Editing a nanobody against a Rotaria F-box protein

The surface covered by the binder was a mostly helical patch of an F-box domain-containing protein from Rotaria sp. Silwood2, where aliphatic side chains lay among polar and charged ones, with loops alongside. The binder was a nanobody of 124 residues. All complexes were modeled and all binding outcomes predicted from them, with nothing measured.

Target sequence: MNSLESLHISDTPSDILIPVLIKLAGLPRLFSLSICTFKTFKHLHEIYQLILALPNLKSSKISGYSNKSLIQLPMATNEQRSTIEYFSTDHHLTLKQLVAFLSYTPQLRRLYHAHTDLDTNFCGKF

Starting nanobody: QVQLQESGGGLVQAGGSLRLSCTVSGRISSAYGIGWFRQAAGKGREFVAAMNSDGSIIYHTDSVKGRFTISKDSAKNTMYLQMNSLKPEDTAVYYCAHVAILSGSISVDNVVNWGQGTQVTVSS

Modelled complex:
Amino acid sequence: MNSLESLHISDTPSDILIPVLIKLAGLPRLFSLSICTFKTFKHLHEIYQLILALPNLKSSKISGYSNKSLIQLPMATNEQRSTIEYFSTDHHLTLKQLVAFLSYTPQLRRLYHAHTDLDTNFCGKF
Amino acid sequence: QVQLQESGGGLVQAGGSLRLSCTVSGRISSAYGIGWFRQAAGKGREFVAAMNSDGSIIYHTDSVKGRFTISKDSAKNTMYLQMNSLKPEDTAVYYCAHVAILSGSISVDNVVNWGQGTQVTVSS
Repeated sequence: MNSLESLHISDTPSDILIPVLIKLAGLPRLFSLSICTFKTFKHLHEIYQLILALPNLKSSKISGYSNKSLIQLPMATNEQRSTIEYFSTDHHLTLKQLVAFLSYTPQLRRLYHAHTDLDTNFCGKF
Repeated sequence: QVQLQESGGGLVQAGGSLRLSCTVSGRISSAYGIGWFRQAAGKGREFVAAMNSDGSIIYHTDSVKGRFTISKDSAKNTMYLQMNSLKPEDTAVYYCAHVAILSGSISVDNVVNWGQGTQVTVSS
């Protein structure tokens, strides 16, 4: 699987998703990762940490429902810098969370941040 | 992919000491680290000890706490497992592993990839 460049994961529970994300760190050419679900993410902070730690990732999209207390990112150290250039999420990020996220993404070129209430979810719209 | 090569296994008397080395090539991201697992004959692989990429977080399983110490030499890209006060129950193949360090619990489910393993035999 060393040549896999893009992966789309849909409707996978967090307790299965997290071990999968861990294994993706072994893929040297994974440049694009899209994750979506019609359910509420559990362990969203761990999912973000794993995505930000993937070693060659350029583009990522994460879509699903969250409650408002799930994303807790400390400011990044120099060793925590991601290669991500394009990121899309429908999760609400406070200003503090956005500043923290940006500290991980010094190469970021585009950020799409759509506020969602009840039914706005990227997974169903593509 | 991170490449891992263990060395330092061998035969040792109970109460003795042994130091395992793991040479690491490739880049380790901040959510990850290097860990040691072991597999006794007829059993599954179990977690022994791990350290995150910058050495700020260290874990040991309860049965080796106080006897085994994990350390690294960043200049040589080498991780060490110092094993003191060895018991026959410590007899196993020891594996170095690239592991995710996100929660306090580390198991085989956290492993990205494995080294080849090195045999440690503790005689009574």

Numbering ran sequentially along each chain rather than by an antibody scheme. Each variant was made by editing the working design, the best nanobody up to that point.

S29L changed a CDR1 serine that rested against target A53 and hydrogen-bonded to its backbone. The edit was predicted to leave the nanobody a weaker binder. No reliable bound arrangement emerged, so the contacts could not explain the loss.

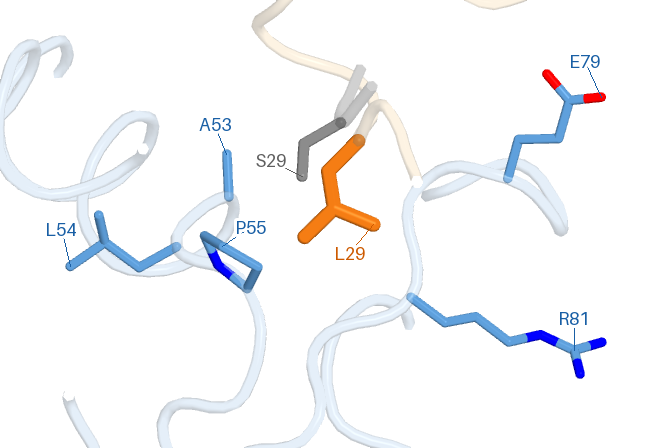
S29L near target A53, P55, E79 and R81, with the old side chain gray, the new one orange and target residues blue. In every panel, a dashed line is a polar contact in that particular model; the text follows the consensus of the predictions, so the two can differ.

A31I enlarged a CDR1 alanine that only grazed target Q49 and A53. It was computed to be favorable for binding and entered the working design. The isoleucine packed against target Q49, L50 and A53, probably filling space that a methyl group could not. Binder D109 also met target P19, while binder S29 and Y32 lost their hold on target A53.

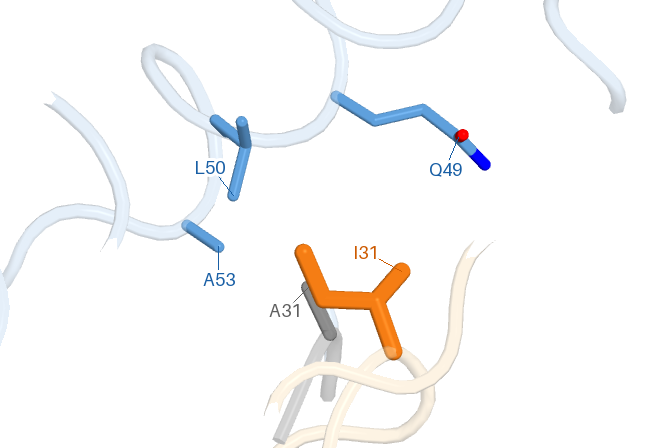
A31I beside target Q49, L50 and A53.

V112T altered a CDR3 valine lying against target I22 and A25. In the prediction, it rendered the nanobody far less potent at binding, and the complex could not be placed with confidence. Threonine has nearly the shape of valine with a hydroxyl in place of one methyl, but whether that polarity caused the loss was unclear.

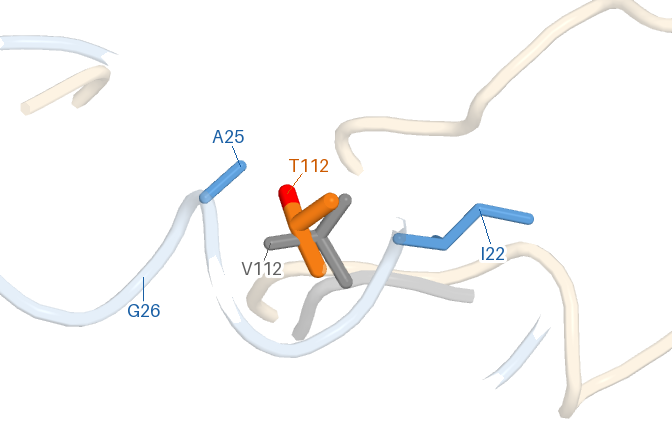
V112T beside target I22, A25 and G26.

Y32P replaced a CDR1 tyrosine that touched target A25. The modeled result was a much weaker binder with no dependable docking geometry. Proline removes the aromatic ring and constrains the backbone, and either change might have unsettled the loop.

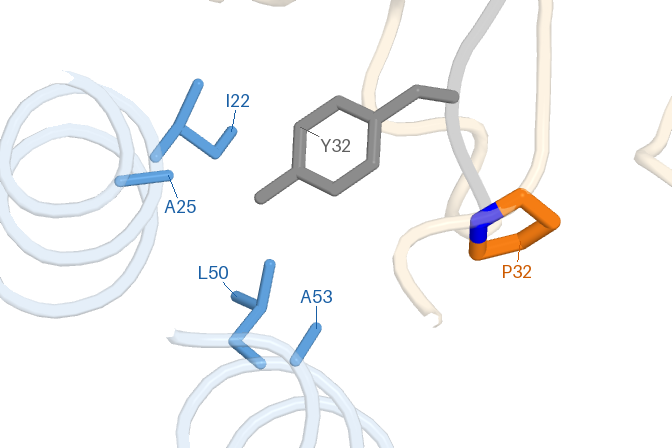
Y32P with target I22, A25, L50 and A53.

S107T+N110T changed two CDR3 residues, of which S107 had no consistent target contact and N110 brushed target I22. The pair was predicted to be roughly neutral for binding and was not kept. T107 still had no steady partner and T110 packed against target I22, while binder D109 lost target P19. The gain and loss may have offset each other.

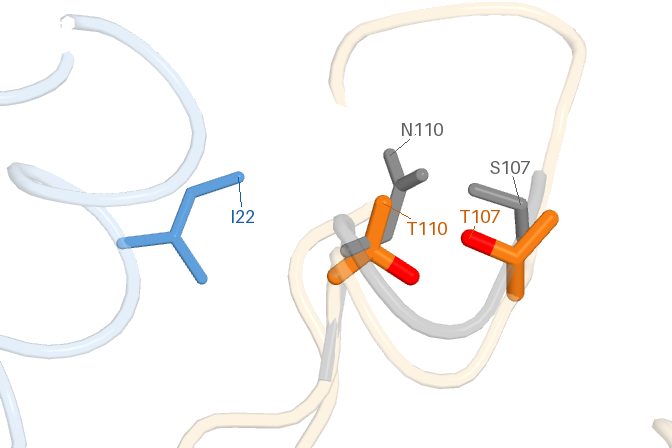
S107T+N110T with target I22.

S29E+L102A changed S29, now only skimming target A53, and the CDR3 leucine that leaned on target L50. Together they rendered the nanobody far less potent in predicted binding, with no trustworthy placement. Lost leucine bulk or a new charge near target E79 could have been responsible, but the variant did not separate them.

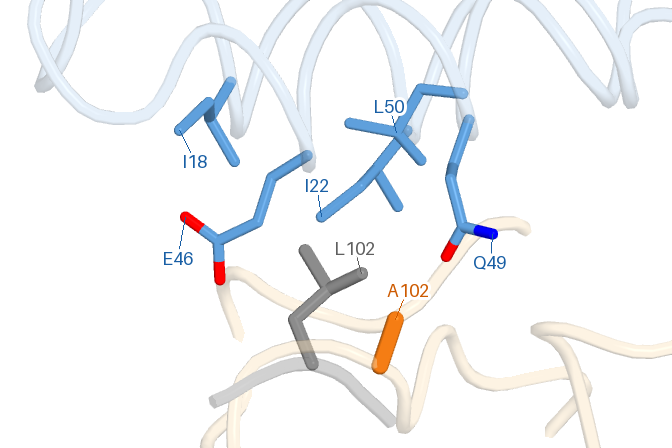
L102A with target I18, I22, E46, Q49 and L50.

Y32F+V112S edited the tyrosine on target A25 and the valine on target I22 and A25. The pair left a stronger predicted binder, and both edits joined A31I in the working design. F32 reached target A25, L50 and A53, while S112 kept both of the valine's partners. Binder S29 regained target A53, and binder I31 exchanged target A53 for E46. A ring without its hydroxyl plausibly suited this nonpolar patch, although neither edit could be credited alone.

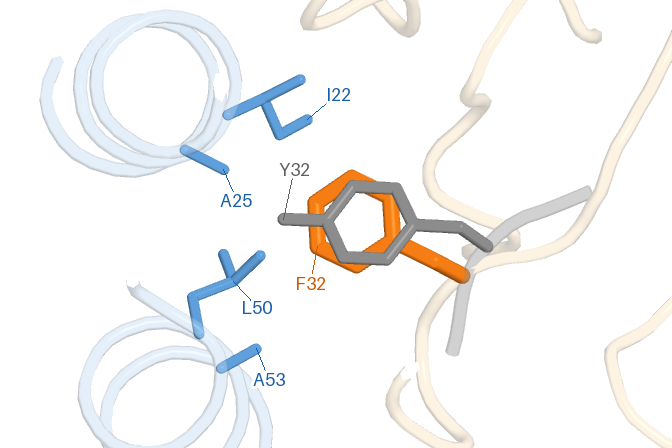
Y32F among target I22, A25, L50 and A53.

S30L+L102Q replaced a CDR1 serine that touched and hydrogen-bonded to target Q80, along with L102, which by then lay against target E46. The combination was computed to be unfavorable for binding. L30 still touched Q80 without the hydrogen bond, and Q102 only grazed target I18. Binder I31 lost target E46, and binder S112 lost target I22. Either the missing hydrogen bond or the looser packing may have mattered.

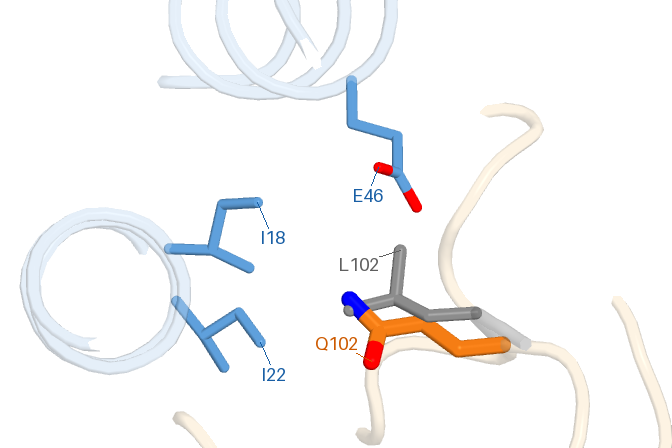
L102Q near target I18, I22 and E46.

I31F+F32L changed the isoleucine on target E46, Q49 and L50 and the phenylalanine on target A25, L50 and A53. The modeled nanobody became far less potent at binding and had no well-defined position on the target. Both residues stayed hydrophobic, which suggested that shape mattered at one or both sites.

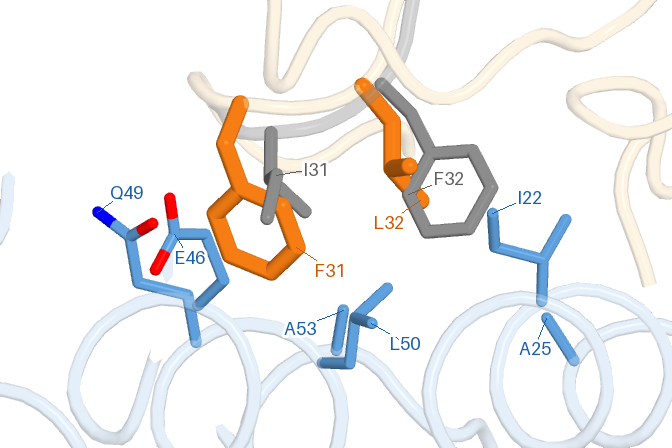
I31F+F32L with target I22, A25, E46, Q49, L50 and A53.

S29F put an aromatic ring in place of the serine resting on target A53. It was predicted to leave the nanobody a stronger binder and was carried into the working design. F29 packed against target L52, A53, Q80 and R81, apparently bridging a helix and a neighboring loop. A broad, flat ring may have fitted there as the earlier leucine could not. The gain came even though binder R27 approached the like charge of target R81 and binder L102 eased off target E46.

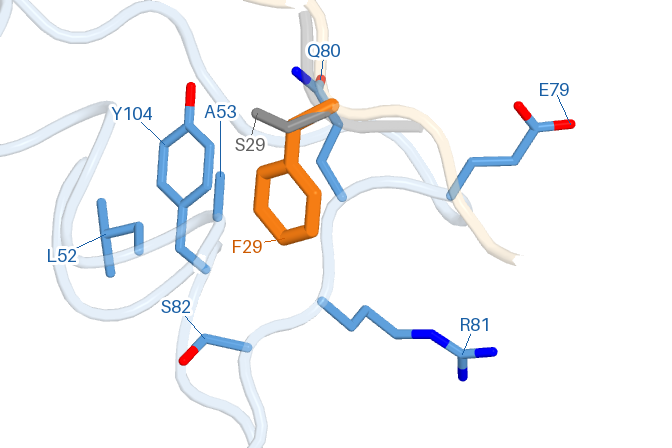
S29F with target L52, A53, Q80, R81 and Y104.

I31L moved the branch point of the side chain contacting target E46, Q49 and L50. The edit was unfavorable for predicted binding. L31 kept Q49 and L50 but lost E46. Elsewhere, binder F29 gained target Y104, binder S30 packed against target Q80, and binder R27 no longer sat close to the charge of target R81. These shifts did not compensate, so isoleucine's particular shape seemed to matter.

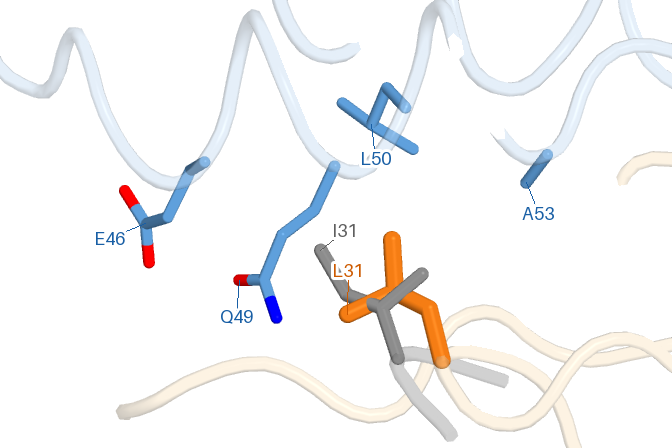
I31L beside target E46, Q49, L50 and A53.

S30D+F32L altered the serine hydrogen-bonded to target Q80 and the ring covering target A25, L50 and A53. The pair was computed to render the nanobody much less potent at binding, and no convincing complex formed. Both variants containing F32L had fared badly, consistent with a need for the ring, but neither isolated it. An aspartate near target E79 could also have been costly.

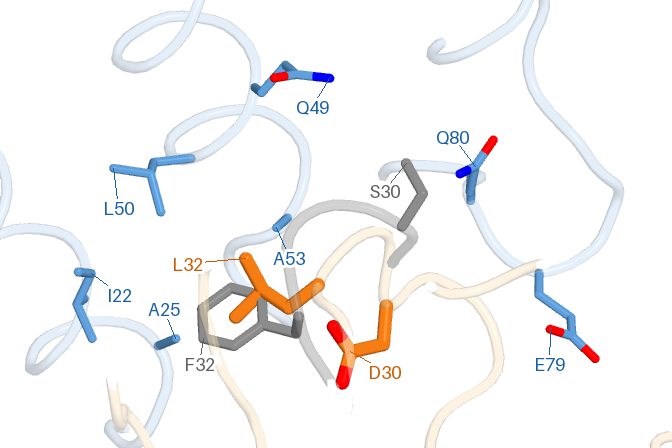
S30D+F32L with target A25, L50, A53, E79 and Q80.

F29Y+A100G added a hydroxyl to the ring on target L52, A53, Q80 and R81 and removed a CDR3 methyl from against target I22. This left a far weaker binder in the prediction. Y29 kept A53 and Q80 and hydrogen-bonded to the R81 backbone, but no longer packed against L52 or R81, while G100 scarcely reached I22. Binder L102 regained target E46, and binder R27 lost its close approach to the charge of R81. Poorer packing at either edited site, or glycine's flexibility, probably outweighed these gains.

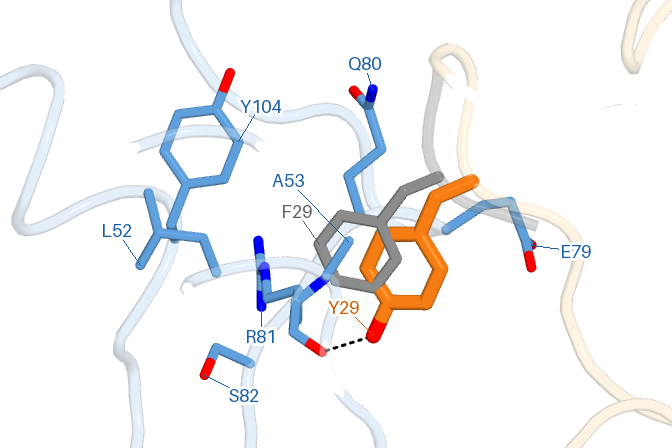
F29Y with target L52, A53, Q80 and R81.

L102A, this time alone, shortened a leucine that made only glancing contact with target I18, I22 and E46. It was predicted to be strongly unfavorable for binding. A102 just brushed E46, and the like charges of binder R27 and target R81 were no longer close. The contacts did not explain so large a loss; the leucine may have supported the shape of CDR3.

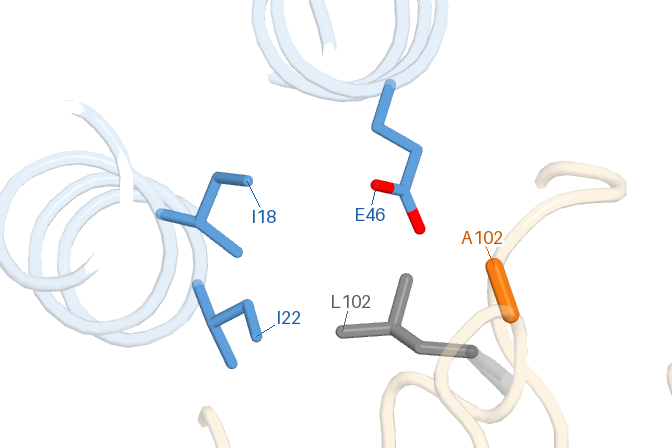
L102A near target I18, I22 and E46.

I31E put a carboxylate where isoleucine met target E46, Q49 and L50. It rendered the modeled nanobody far less potent at binding. E31 retained only Q49, binder F29 lost target L52 and R81, and binder F32 lost target A53. A negative charge beside acidic E46 and nonpolar L50 likely disturbed the seating of CDR1.

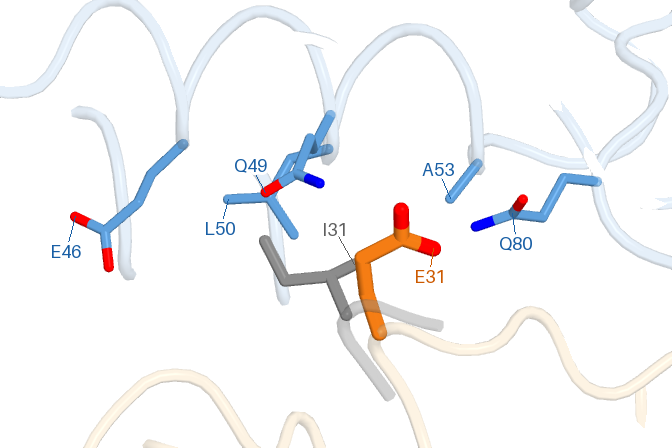
I31E with target E46, Q49, L50, A53 and Q80.

I31D placed a shorter acid at the same site, again replacing the isoleucine on target E46, Q49 and L50. The prediction was a much weaker binder with no credible bound geometry. As with glutamate, charge repulsion and the cost of burying a carboxylate were plausible causes.

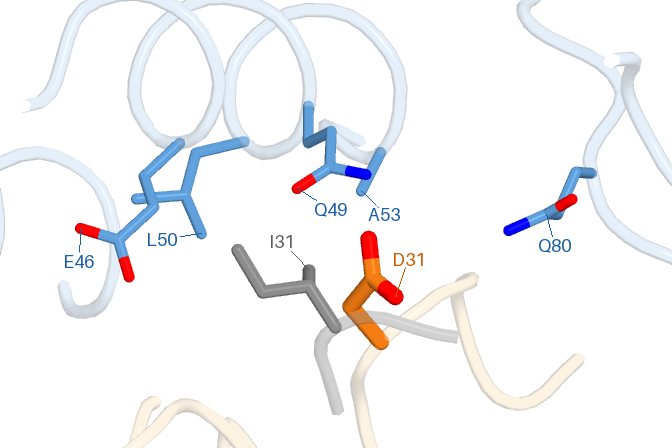
I31D with target E46, Q49, L50, A53 and Q80.

The best design overall carried S29F+A31I+Y32F+V112S. It was predicted to bind far better than the starting nanobody, and its interface was modeled with confidence.

Final nanobody: QVQLQESGGGLVQAGGSLRLSCTVSGRIFSIFGIGWFRQAAGKGREFVAAMNSDGSIIYHTDSVKGRFTISKDSAKNTMYLQMNSLKPEDTAVYYCAHVAILSGSISVDNVSNWGQGTQVTVSS

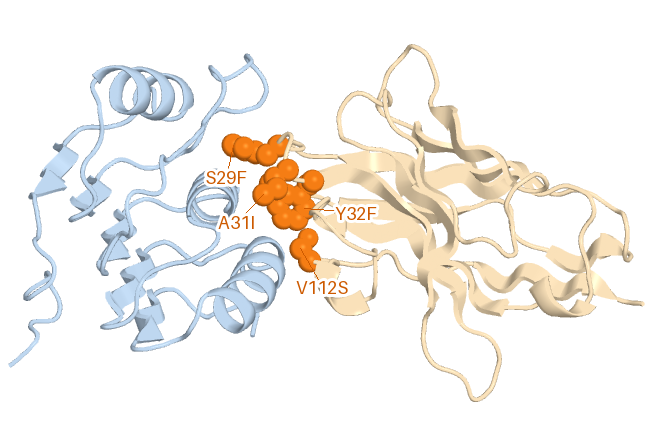
The whole final complex, with the target pale blue, the binder pale orange and the side chains of S29F+A31I+Y32F+V112S as orange spheres.

Against this target, the predictions favored a CDR1 with hydrophobic side chains of particular shapes: phenylalanine at 29 against target L52, A53, Q80 and R81, isoleucine at 31 against E46, Q49 and L50, and phenylalanine at 32 against A25, L50 and A53. Among them, binder S30 supplied a hydrogen bond to target Q80. In CDR3, the favored design had small residues at 100 and 112 against target I22, backbone hydrogen bonds from V108 and V111 to target K23, and leucine at 102 despite its light contact. The preferences for binder S30, F32, A100 and S112 rested largely on paired edits and were less certain. The predictions argued against acids or leucine at binder position 31, leucine at 29, proline at 32, alanine at 102 and threonine at 112.